# Substitutions in a minibinder against an actinomycete cupin

The target was a quercetin dioxygenase-like cupin family protein from Actinomycetes.

Target sequence: MRVTETPNAVMTTYASPTQGSQELSVWRVEMKATAQGPVHVVDSEQVWTGLSGHARISLGTEELELKAGEALVLPAGVERQVTATEDFTAVVSGYGHAKVSVPGEDTDRGTPPWIS

Starting minibinder sequence: SEVEKAMNKFLRKFKKGLISEEEFEKFYKWLVKEAKKMNKEELKKFKKSHNEFLEEFSELVEEFAEEHEHGHDEEELELAERMLQMLKNFFYGV

Folding the sequences together gives this model.
Amino acid sequence: MRVTETPNAVMTTYASPTQGSQELSVWRVEMKATAQGPVHVVDSEQVWTGLSGHARISLGTEELELKAGEALVLPAGVERQVTATEDFTAVVSGYGHAKVSVPGEDTDRGTPPWIS
Amino acid sequence: SEVEKAMNKFLRKFKKGLISEEEFEKFYKWLVKEAKKMNKEELKKFKKSHNEFLEEFSELVEEFAEEHEHGHDEEELELAERMLQMLKNFFYGV
């Protein structure tokens, strides 16, 4: 398993194209309480499955909550921001060649290393 | 700031071909540690300087790729592109 740490989260990659998949990546996200990710867009669908704790997810104009045992679909092309309201973990399934972009930037940020 | 100095030093060393995978990992881990110590205002300033750093580094990697279009240094190019991808997604971890 590959582990990537950023200031906002720790990602553990379970499966990805560089690990033998053709289409899908699956990774775990761990966020400490109060951690907040950026507003961003992904060009492909993701499914977020809560394992522990609680997060608030802004998705377009909606505010959603995700906790253990629940799952949310985050559609392609919709702005999102994840905020851990307590220590939070989830498993994310998505496209292994997903591109991330930031509103207001002309070029995408490529495929995050925890996805590829 | 210390992070700005470190990012500028990284760029200078990269230009000289002096960044190994091990040196990049040390730089990256240190940068994560420093970001975790920052308050909200410090992070805002860091994000701005980090974006400027990314623009310059992206240009350097692009220049490096052009010099090696024949594939003779393909392993070095792959490392440079991975370093850029890691840094591009520094703040976009979720």

All structures and binding effects described here were predicted by a model, and experiments might show otherwise.

## Design 1

The binder substitutions p.Leu54Asn, p.Phe91Leu and p.Val94Leu came out far behind the starting sequence, the initial reference, in the prediction. The binder's terminal Val94 had nestled against target Val29, Met31 and Trp48, while its Phe91 backbone hydrogen-bonded to target Asn8. Leucine may have fitted the valine's hydrophobic site poorly, but no reliable complex emerged to show this.

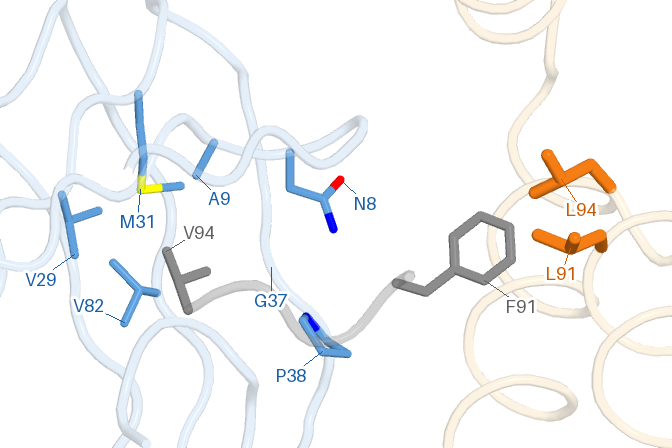
Substitutions p.Val94Leu and p.Phe91Leu overlaid on the reference pose near target Asn8, Val29 and Met31, with old side chains gray, new ones orange and target residues blue. Dashes in these pictures mark polar contacts in a single prediction; the text counts only contacts that most of the models share.

## Design 2

Combining p.Phe91His with p.Val94Leu was predicted to impair binding severely. The binder could not be placed with confidence, even with its Leu54 intact. The recurrence of leucine at position 94 cast suspicion on its extra bulk, although putting a polar ring at position 91 could also have been responsible.

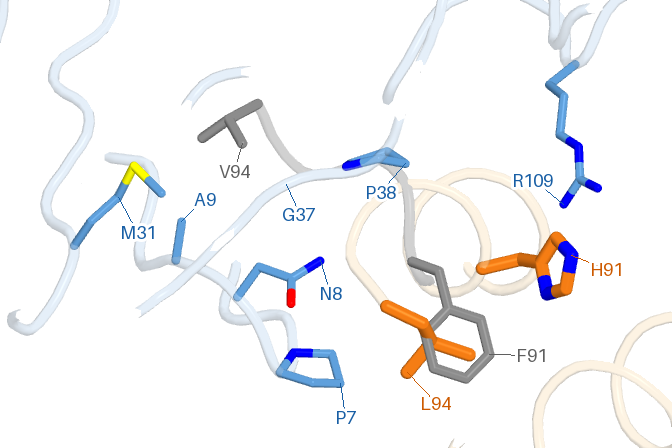
Substitutions p.Val94Leu and p.Phe91His overlaid on the reference pose near target Asn8, Met31 and Pro38.

## Design 3

With p.Ala35Leu, p.Phe90Tyr and p.Val94Ala, the design fell far behind in the prediction. Binder Ala35 and Phe90 had both rested on target Pro7, and both were enlarged, whereas position 94 lost two methyl groups useful for hydrophobic packing. Crowding and underfilling were each plausible, but the modelled complex was too uncertain to distinguish them.

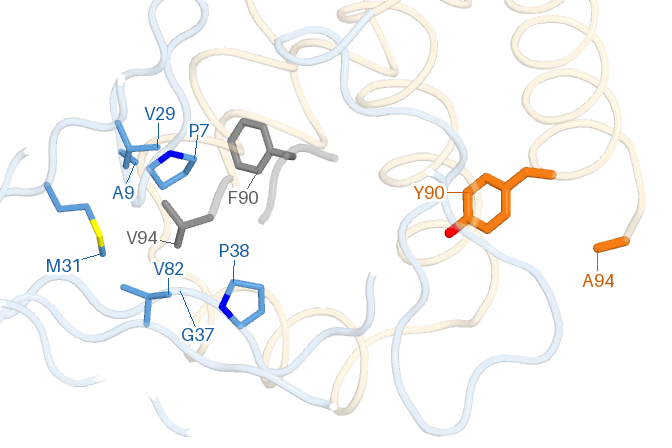
Substitutions p.Val94Ala and p.Phe90Tyr overlaid on the reference pose near target Pro7, Val29 and Met31.

## Design 4

The pair p.Tyr28Arg and p.Asn89Glu greatly impaired predicted binding and gave no dependable placement. Binder Tyr28 had hydrogen-bonded to the backbone of target Glu5. Binder Asn89 had bonded to the backbone of target Arg109 and lain against Pro112, Pro113 and Trp114, a largely nonpolar patch that would probably compensate a carboxylate poorly for losing its surrounding water.

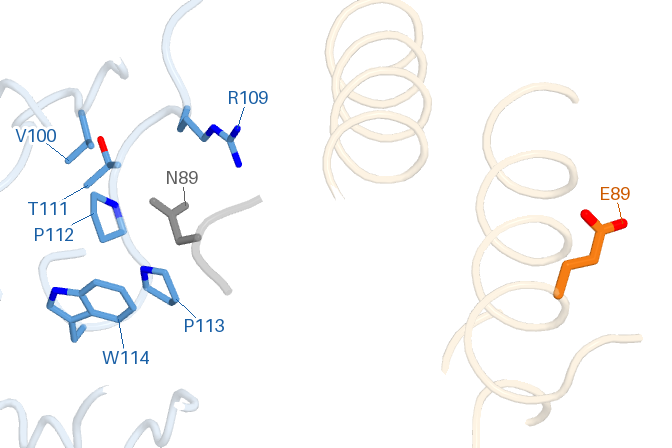
Substitution p.Asn89Glu overlaid on the reference pose beside target Arg109, Pro112, Pro113 and Trp114.

## Design 5

A design carrying p.Asn51His, p.Leu54Lys and p.Asn89Asp came out far behind in the prediction, with its position on the target unresolved. In the binder's third helix, Asn51 had hydrogen-bonded to target Arg109 and Leu54 had grazed it. Lysine might have repelled that arginine, while aspartate at position 89 would have brought charge to the nonpolar patch.

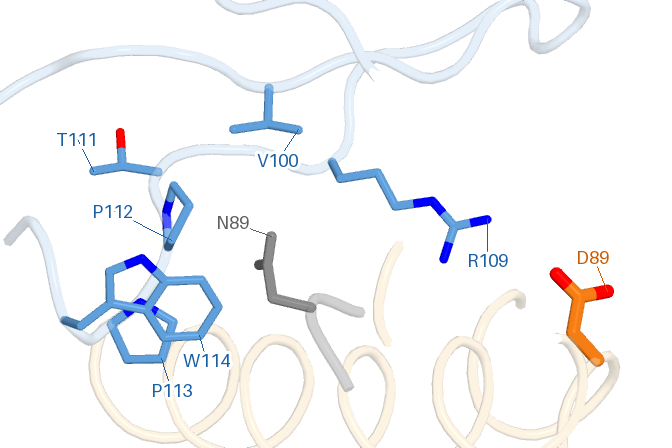
Substitution p.Asn89Asp overlaid on the reference pose near target Val100, Arg109 and Trp114.

## Design 6

Together, p.Met86Ile and p.Phe90Val were predicted to impair binding. Binder Met86 had spanned target Thr4 and Pro113, but isoleucine reached only Pro113, and position 90 shifted from target Pro7 to Thr6. Despite some new packing elsewhere, binder Tyr28 and Gln85 each lost a hydrogen bond, and binder Arg82 approached the similarly charged target Arg2. The shorter, β-branched side chains may have seated the fourth helix less well.

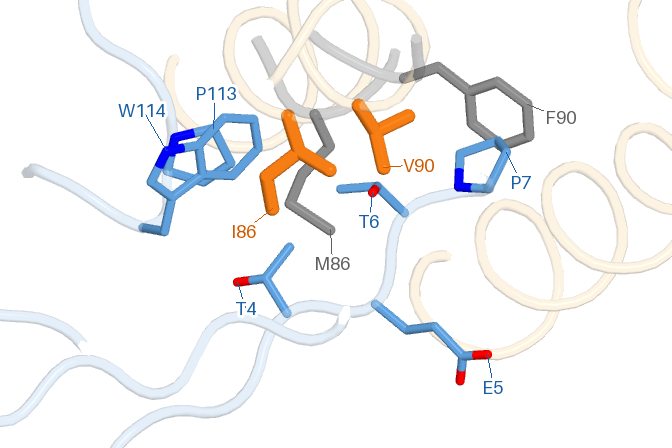
Substitutions p.Phe90Val and p.Met86Ile with target Thr4, Thr6, Pro7 and Pro113.

## Design 7

Introducing p.Met86Gln and p.Gly93Tyr put the design far behind in the prediction, and no trustworthy complex formed. Binder Gly93, in the terminal loop, had lightly brushed target Thr6, Ala9, Met11 and Trp114. Tyrosine may have been too large there or restricted the backbone, while glutamine made the packing residue at position 86 more polar.

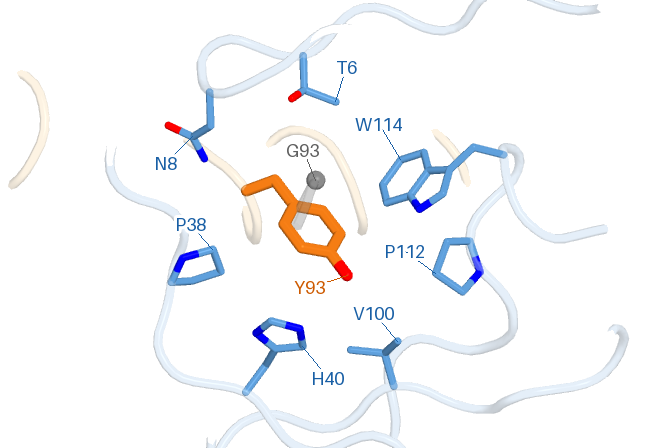
Substitution p.Gly93Tyr overlaid on the reference pose near target Thr6, His40 and Trp114.

## Design 8

The substitutions p.Val32Tyr and p.Gln85Tyr were predicted to impair binding strongly. Binder Val32 had sat against target Glu5 and Thr6, and binder Gln85 had hydrogen-bonded to the target backbone at Arg109 and Thr111. Bulky rings might have reproduced neither the valine's close fit nor the amide's bonding geometry, though the new contacts could not be assigned reliably.

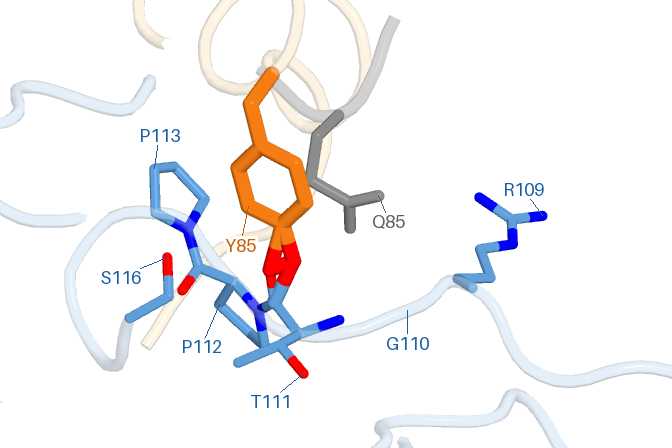
Substitution p.Gln85Tyr with target Arg109, Thr111, Pro113 and Ser116.

## Design 9

For p.Val32His, p.Gln85Thr and p.Tyr92Ser, the prediction was a large impairment of binding, without a well-defined complex. Binder Tyr92 had leaned on target Pro38, Val102 and Arg109, a surface that serine was probably too small to cover. Threonine also shortened the reach of position 85, and no single substitution could be blamed.

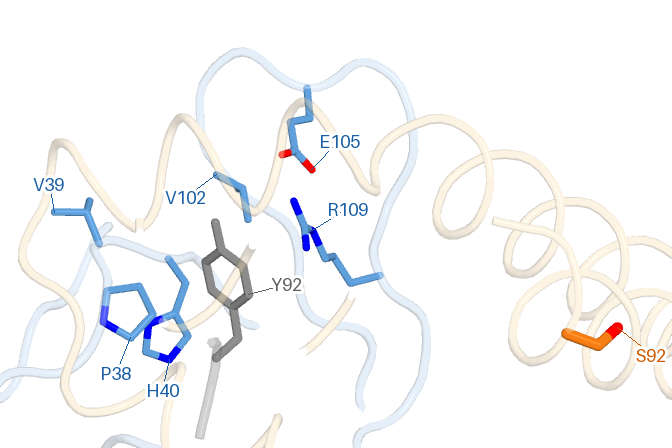
Substitution p.Tyr92Ser overlaid on the reference pose near target Pro38, Val102 and Arg109.

## Design 10

The combination of p.Val32Met, p.Asn89Arg and p.Gly93Ala finished far behind in the prediction. All three enlarged binder residues that had lain next to the target, and the resulting orientation was uncertain. Arginine at position 89, like the acidic residues before it, may have been ill suited to target Pro112, Pro113 and Trp114, but none of these charges was tested alone.

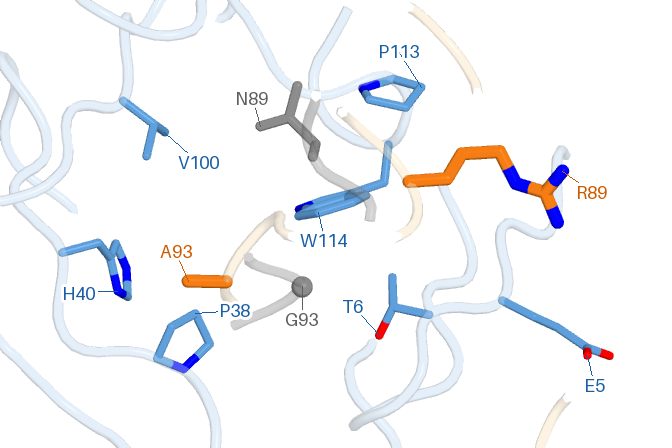
Substitutions p.Asn89Arg and p.Gly93Ala with target Thr6, Val100, Pro113 and Trp114.

## Design 11

With p.Asp73Ser and p.Met86Phe, the design came out ahead in the prediction and became the reference. Binder position 73, in a loop, had no persistent target contact before or after. Phe86 kept the methionine's partners, target Thr4 and Pro113, although binder Gln85 lost its packing against target Thr111. A rigid aromatic face often stacks well on proline, which could explain the gain, but a contribution from the loop was not excluded.

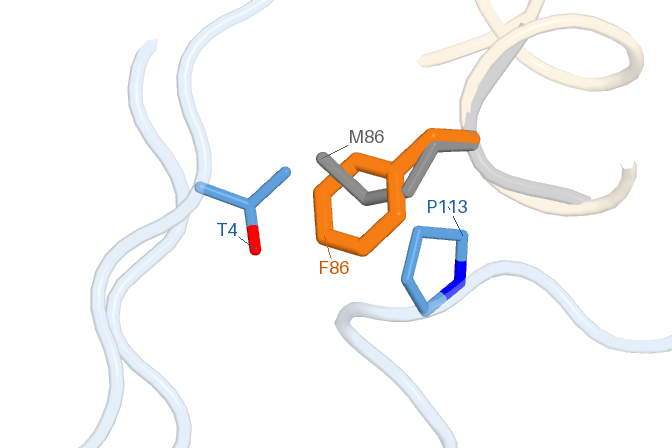
Substitution p.Met86Phe with target Thr4 and Pro113.

## Design 12

Adding p.Phe86Tyr, p.Lys88Leu and p.Phe90Ser to this reference was predicted to impair binding greatly. Binder Tyr86 retained target Pro113 but lost Thr4, and Ser90 only skimmed target Pro7, where phenylalanine had packed. Leu88 preserved the lysine's contacts with target Arg109, while binder Val94 exchanged target Val29 for Met11. Reduced packing at positions 86 and 90 seemed the likeliest cause.

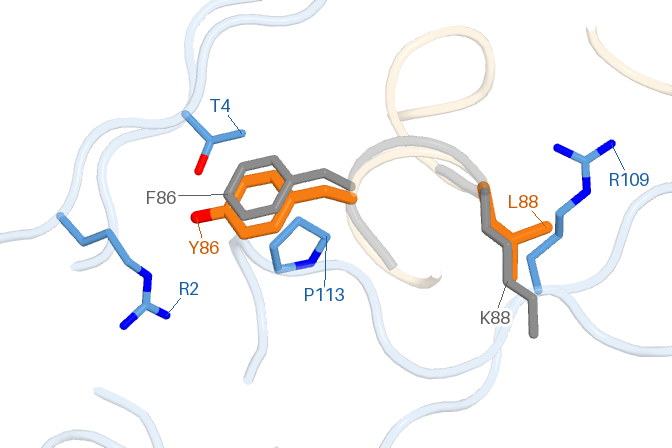
Substitutions p.Phe86Tyr and p.Lys88Leu with target Arg2, Thr4, Arg109 and Pro113.

## Design 13

The set p.Val32Arg, p.Lys88Tyr and p.Tyr92Glu left the design far behind in the prediction, with no credible binding geometry. Glutamate at binder position 92 might in principle have paired with target Arg109, but it replaced a ring that also covered the target's nonpolar Pro38 and Val102. Arginine likewise put a charge where the compact binder Val32 had met target Glu5, Thr6 and Pro7.

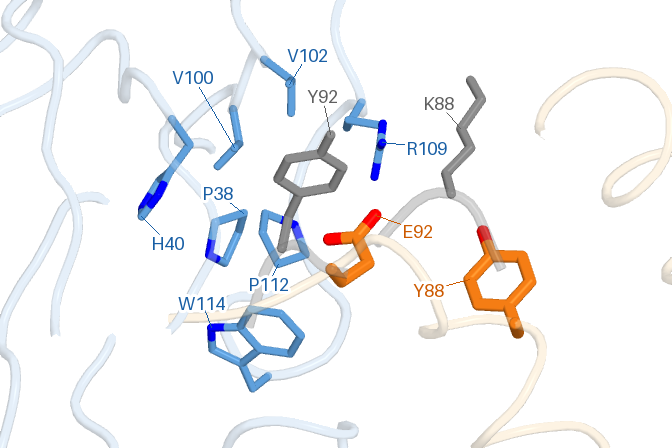
Substitutions p.Tyr92Glu and p.Lys88Tyr with target Pro38, Val102 and Arg109.

## Design 14

On its own, p.Leu54Phe was predicted to impair binding severely. Binder Leu54 had made only glancing contact with target Arg109, and phenylalanine made no lasting contact, while binder Tyr92 gained a hydrogen bond to that arginine. These small changes did not explain so large an effect.

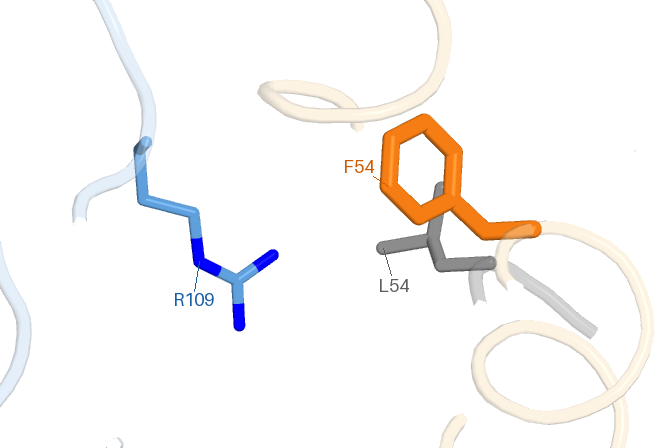
Substitution p.Leu54Phe with target Arg109.

## Design 15

The single substitution p.Ala35Leu came out far behind in the prediction. Ala35, in the binder's second helix, had fitted against target Pro7, whereas leucine had no consistent target contact. A small side chain apparently allowed a close approach that a larger one could not. This substitution might also have sufficed to set back design 3.

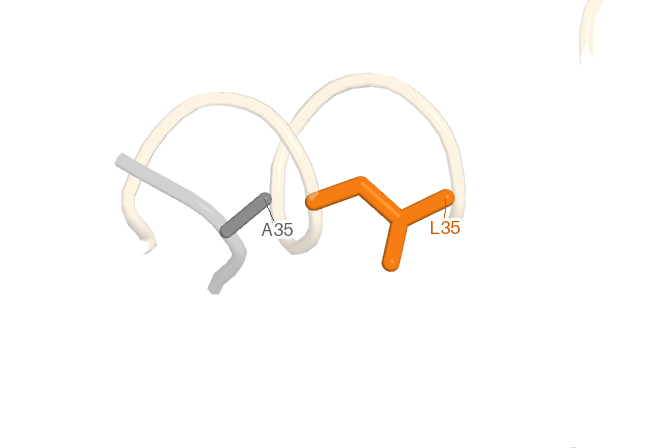
Substitution p.Ala35Leu, with the reference binder overlaid on the new pose and no target residue near enough to draw.

## Design 16

Three tryptophans, p.Asn89Trp, p.Phe90Trp and p.Tyr92Trp, were predicted to impair binding. Binder Trp90 left target Pro7 for Val100 and the Arg109–Trp114 loop, binder Trp92 moved onto Pro7, and Trp89 merely grazed target Glu105. The backbone hydrogen bonds of binder Lys88 and Phe91 disappeared, although others formed. This exchange of partners suggested that the fourth helix had reoriented to accommodate the rings.

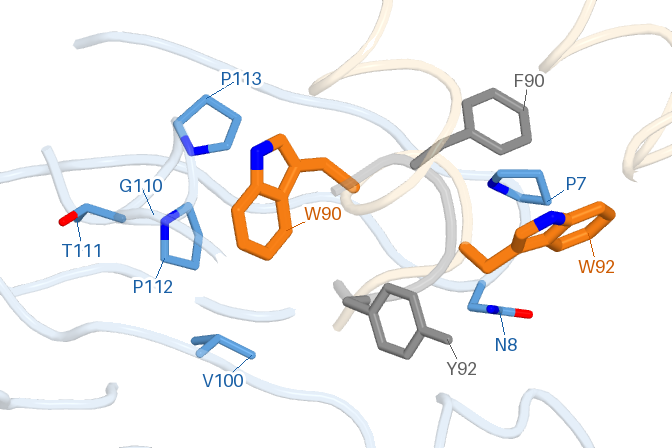
Substitutions p.Phe90Trp and p.Tyr92Trp with target Pro7, Asn8, Val100 and Pro112.

## Design 17

Pairing p.Lys36Thr with p.Lys88Glu placed the design far behind in the prediction. Binder Thr36 still touched target Pro7, but the lysine's salt bridge to target Glu5 was gone. Binder Glu88 kept the backbone hydrogen bond to target Arg109, yet lost the packing and formed no salt bridge in return. Either loss could have mattered, and new packing between binder Gln85 and target Pro113 evidently did not compensate.

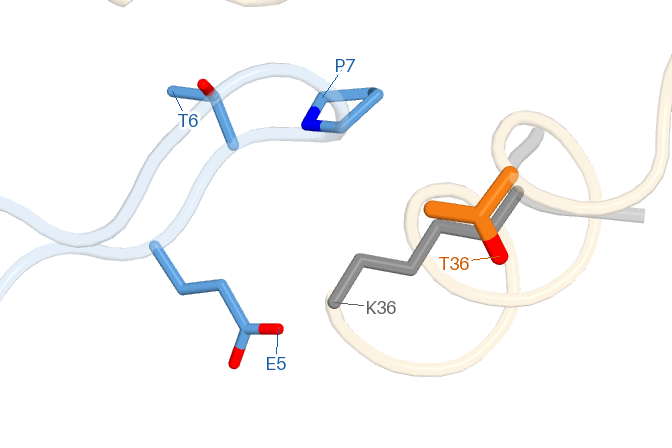
Substitution p.Lys36Thr with target Glu5, Thr6 and Pro7.

## Design 18

The substitution p.Tyr92Ile was predicted to improve binding and was carried into the reference. Tyrosine had contacted target Pro38, Val102 and Arg109, whereas isoleucine kept Arg109 and engaged His40, Val100 and Trp114. As the only change, it accounted for the gain, probably because a compact, branched hydrocarbon fitted this part of the target better than a long polar-tipped ring.

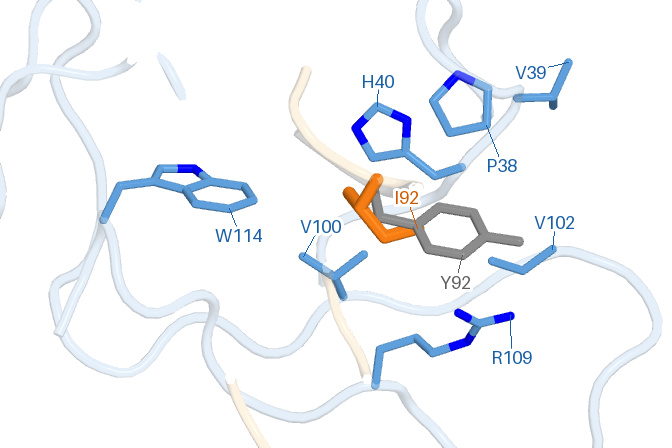
Substitution p.Tyr92Ile with target Pro38, His40, Val100, Arg109 and Trp114.

## Design 19

A design bearing p.Glu34Met, p.Phe64Met and p.Asn89Phe came out ahead in the prediction, and all three were retained. Binder Phe89 gave up the asparagine's hydrogen bond but covered target Val100 and the whole stretch from Arg109 to Trp114. Binder Gln85 gained packing on target Pro113 and a hydrogen bond to Ser116, and binder Ile92 traded target His40 for Pro38. Neither methionine steadily touched the target, so broader nonpolar contact at position 89 was the likeliest explanation, although it was not isolated.

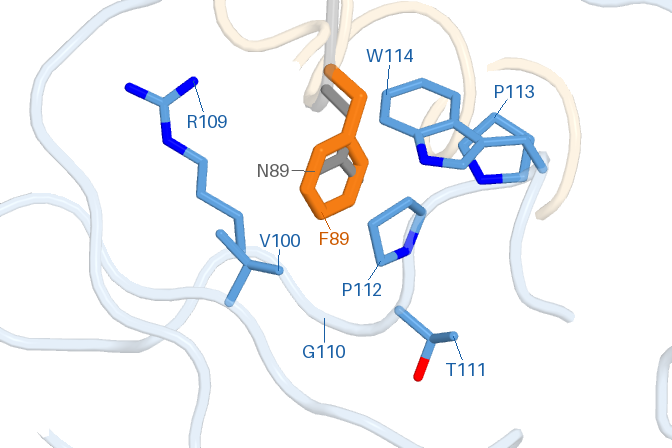
Substitution p.Asn89Phe with target Val100 and the loop from Arg109 to Trp114.

## The final design and what the predictions favored

Design 19 was the best overall and came out far ahead of the starting sequence in the prediction. It carried p.Glu34Met, p.Phe64Met, p.Asp73Ser, p.Met86Phe, p.Asn89Phe and p.Tyr92Ile.

Final minibinder sequence: SEVEKAMNKFLRKFKKGLISEEEFEKFYKWLVKMAKKMNKEELKKFKKSHNEFLEEFSELVEEMAEEHEHGHSEEELELAERMLQFLKFFFIGV

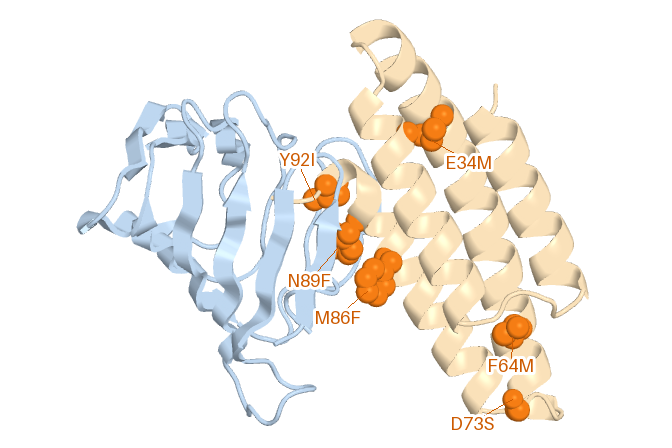
The final complex, with the target pale blue, the binder pale orange and side chains that differ from the start as orange spheres.

The predictions favored a fourth helix that presented well-fitted hydrophobic side chains to the target's proline-containing loops. This meant phenylalanine at binder position 86 for target Thr4 and Pro113, at 89 for Val100 and the Arg109–Trp114 loop, and at 90 for Pro7, with isoleucine at 92 beside Pro38. At the binder's terminus, Gly93 and Val94 were retained, the valine lying against target Val29, Met31 and Trp48.

Around these residues, the favored binder kept small side chains, Val32 and Ala35, against target Pro7. Its polar contacts included Tyr28 and Lys36 with target Glu5, Gln85 with target Thr111 and Ser116, and backbone hydrogen bonds from positions 88, 92 and 94.

The clearest changes to avoid, each predicted to impair binding by itself, were leucine at binder position 35 and phenylalanine at 54. Evidence from combined substitutions also argued against charge at 89 or 92, polar groups at 86, larger residues at 32 or 93, resizing Phe90 or Val94, crowding the fourth helix with tryptophans, and replacing the lysines at 36 and 88.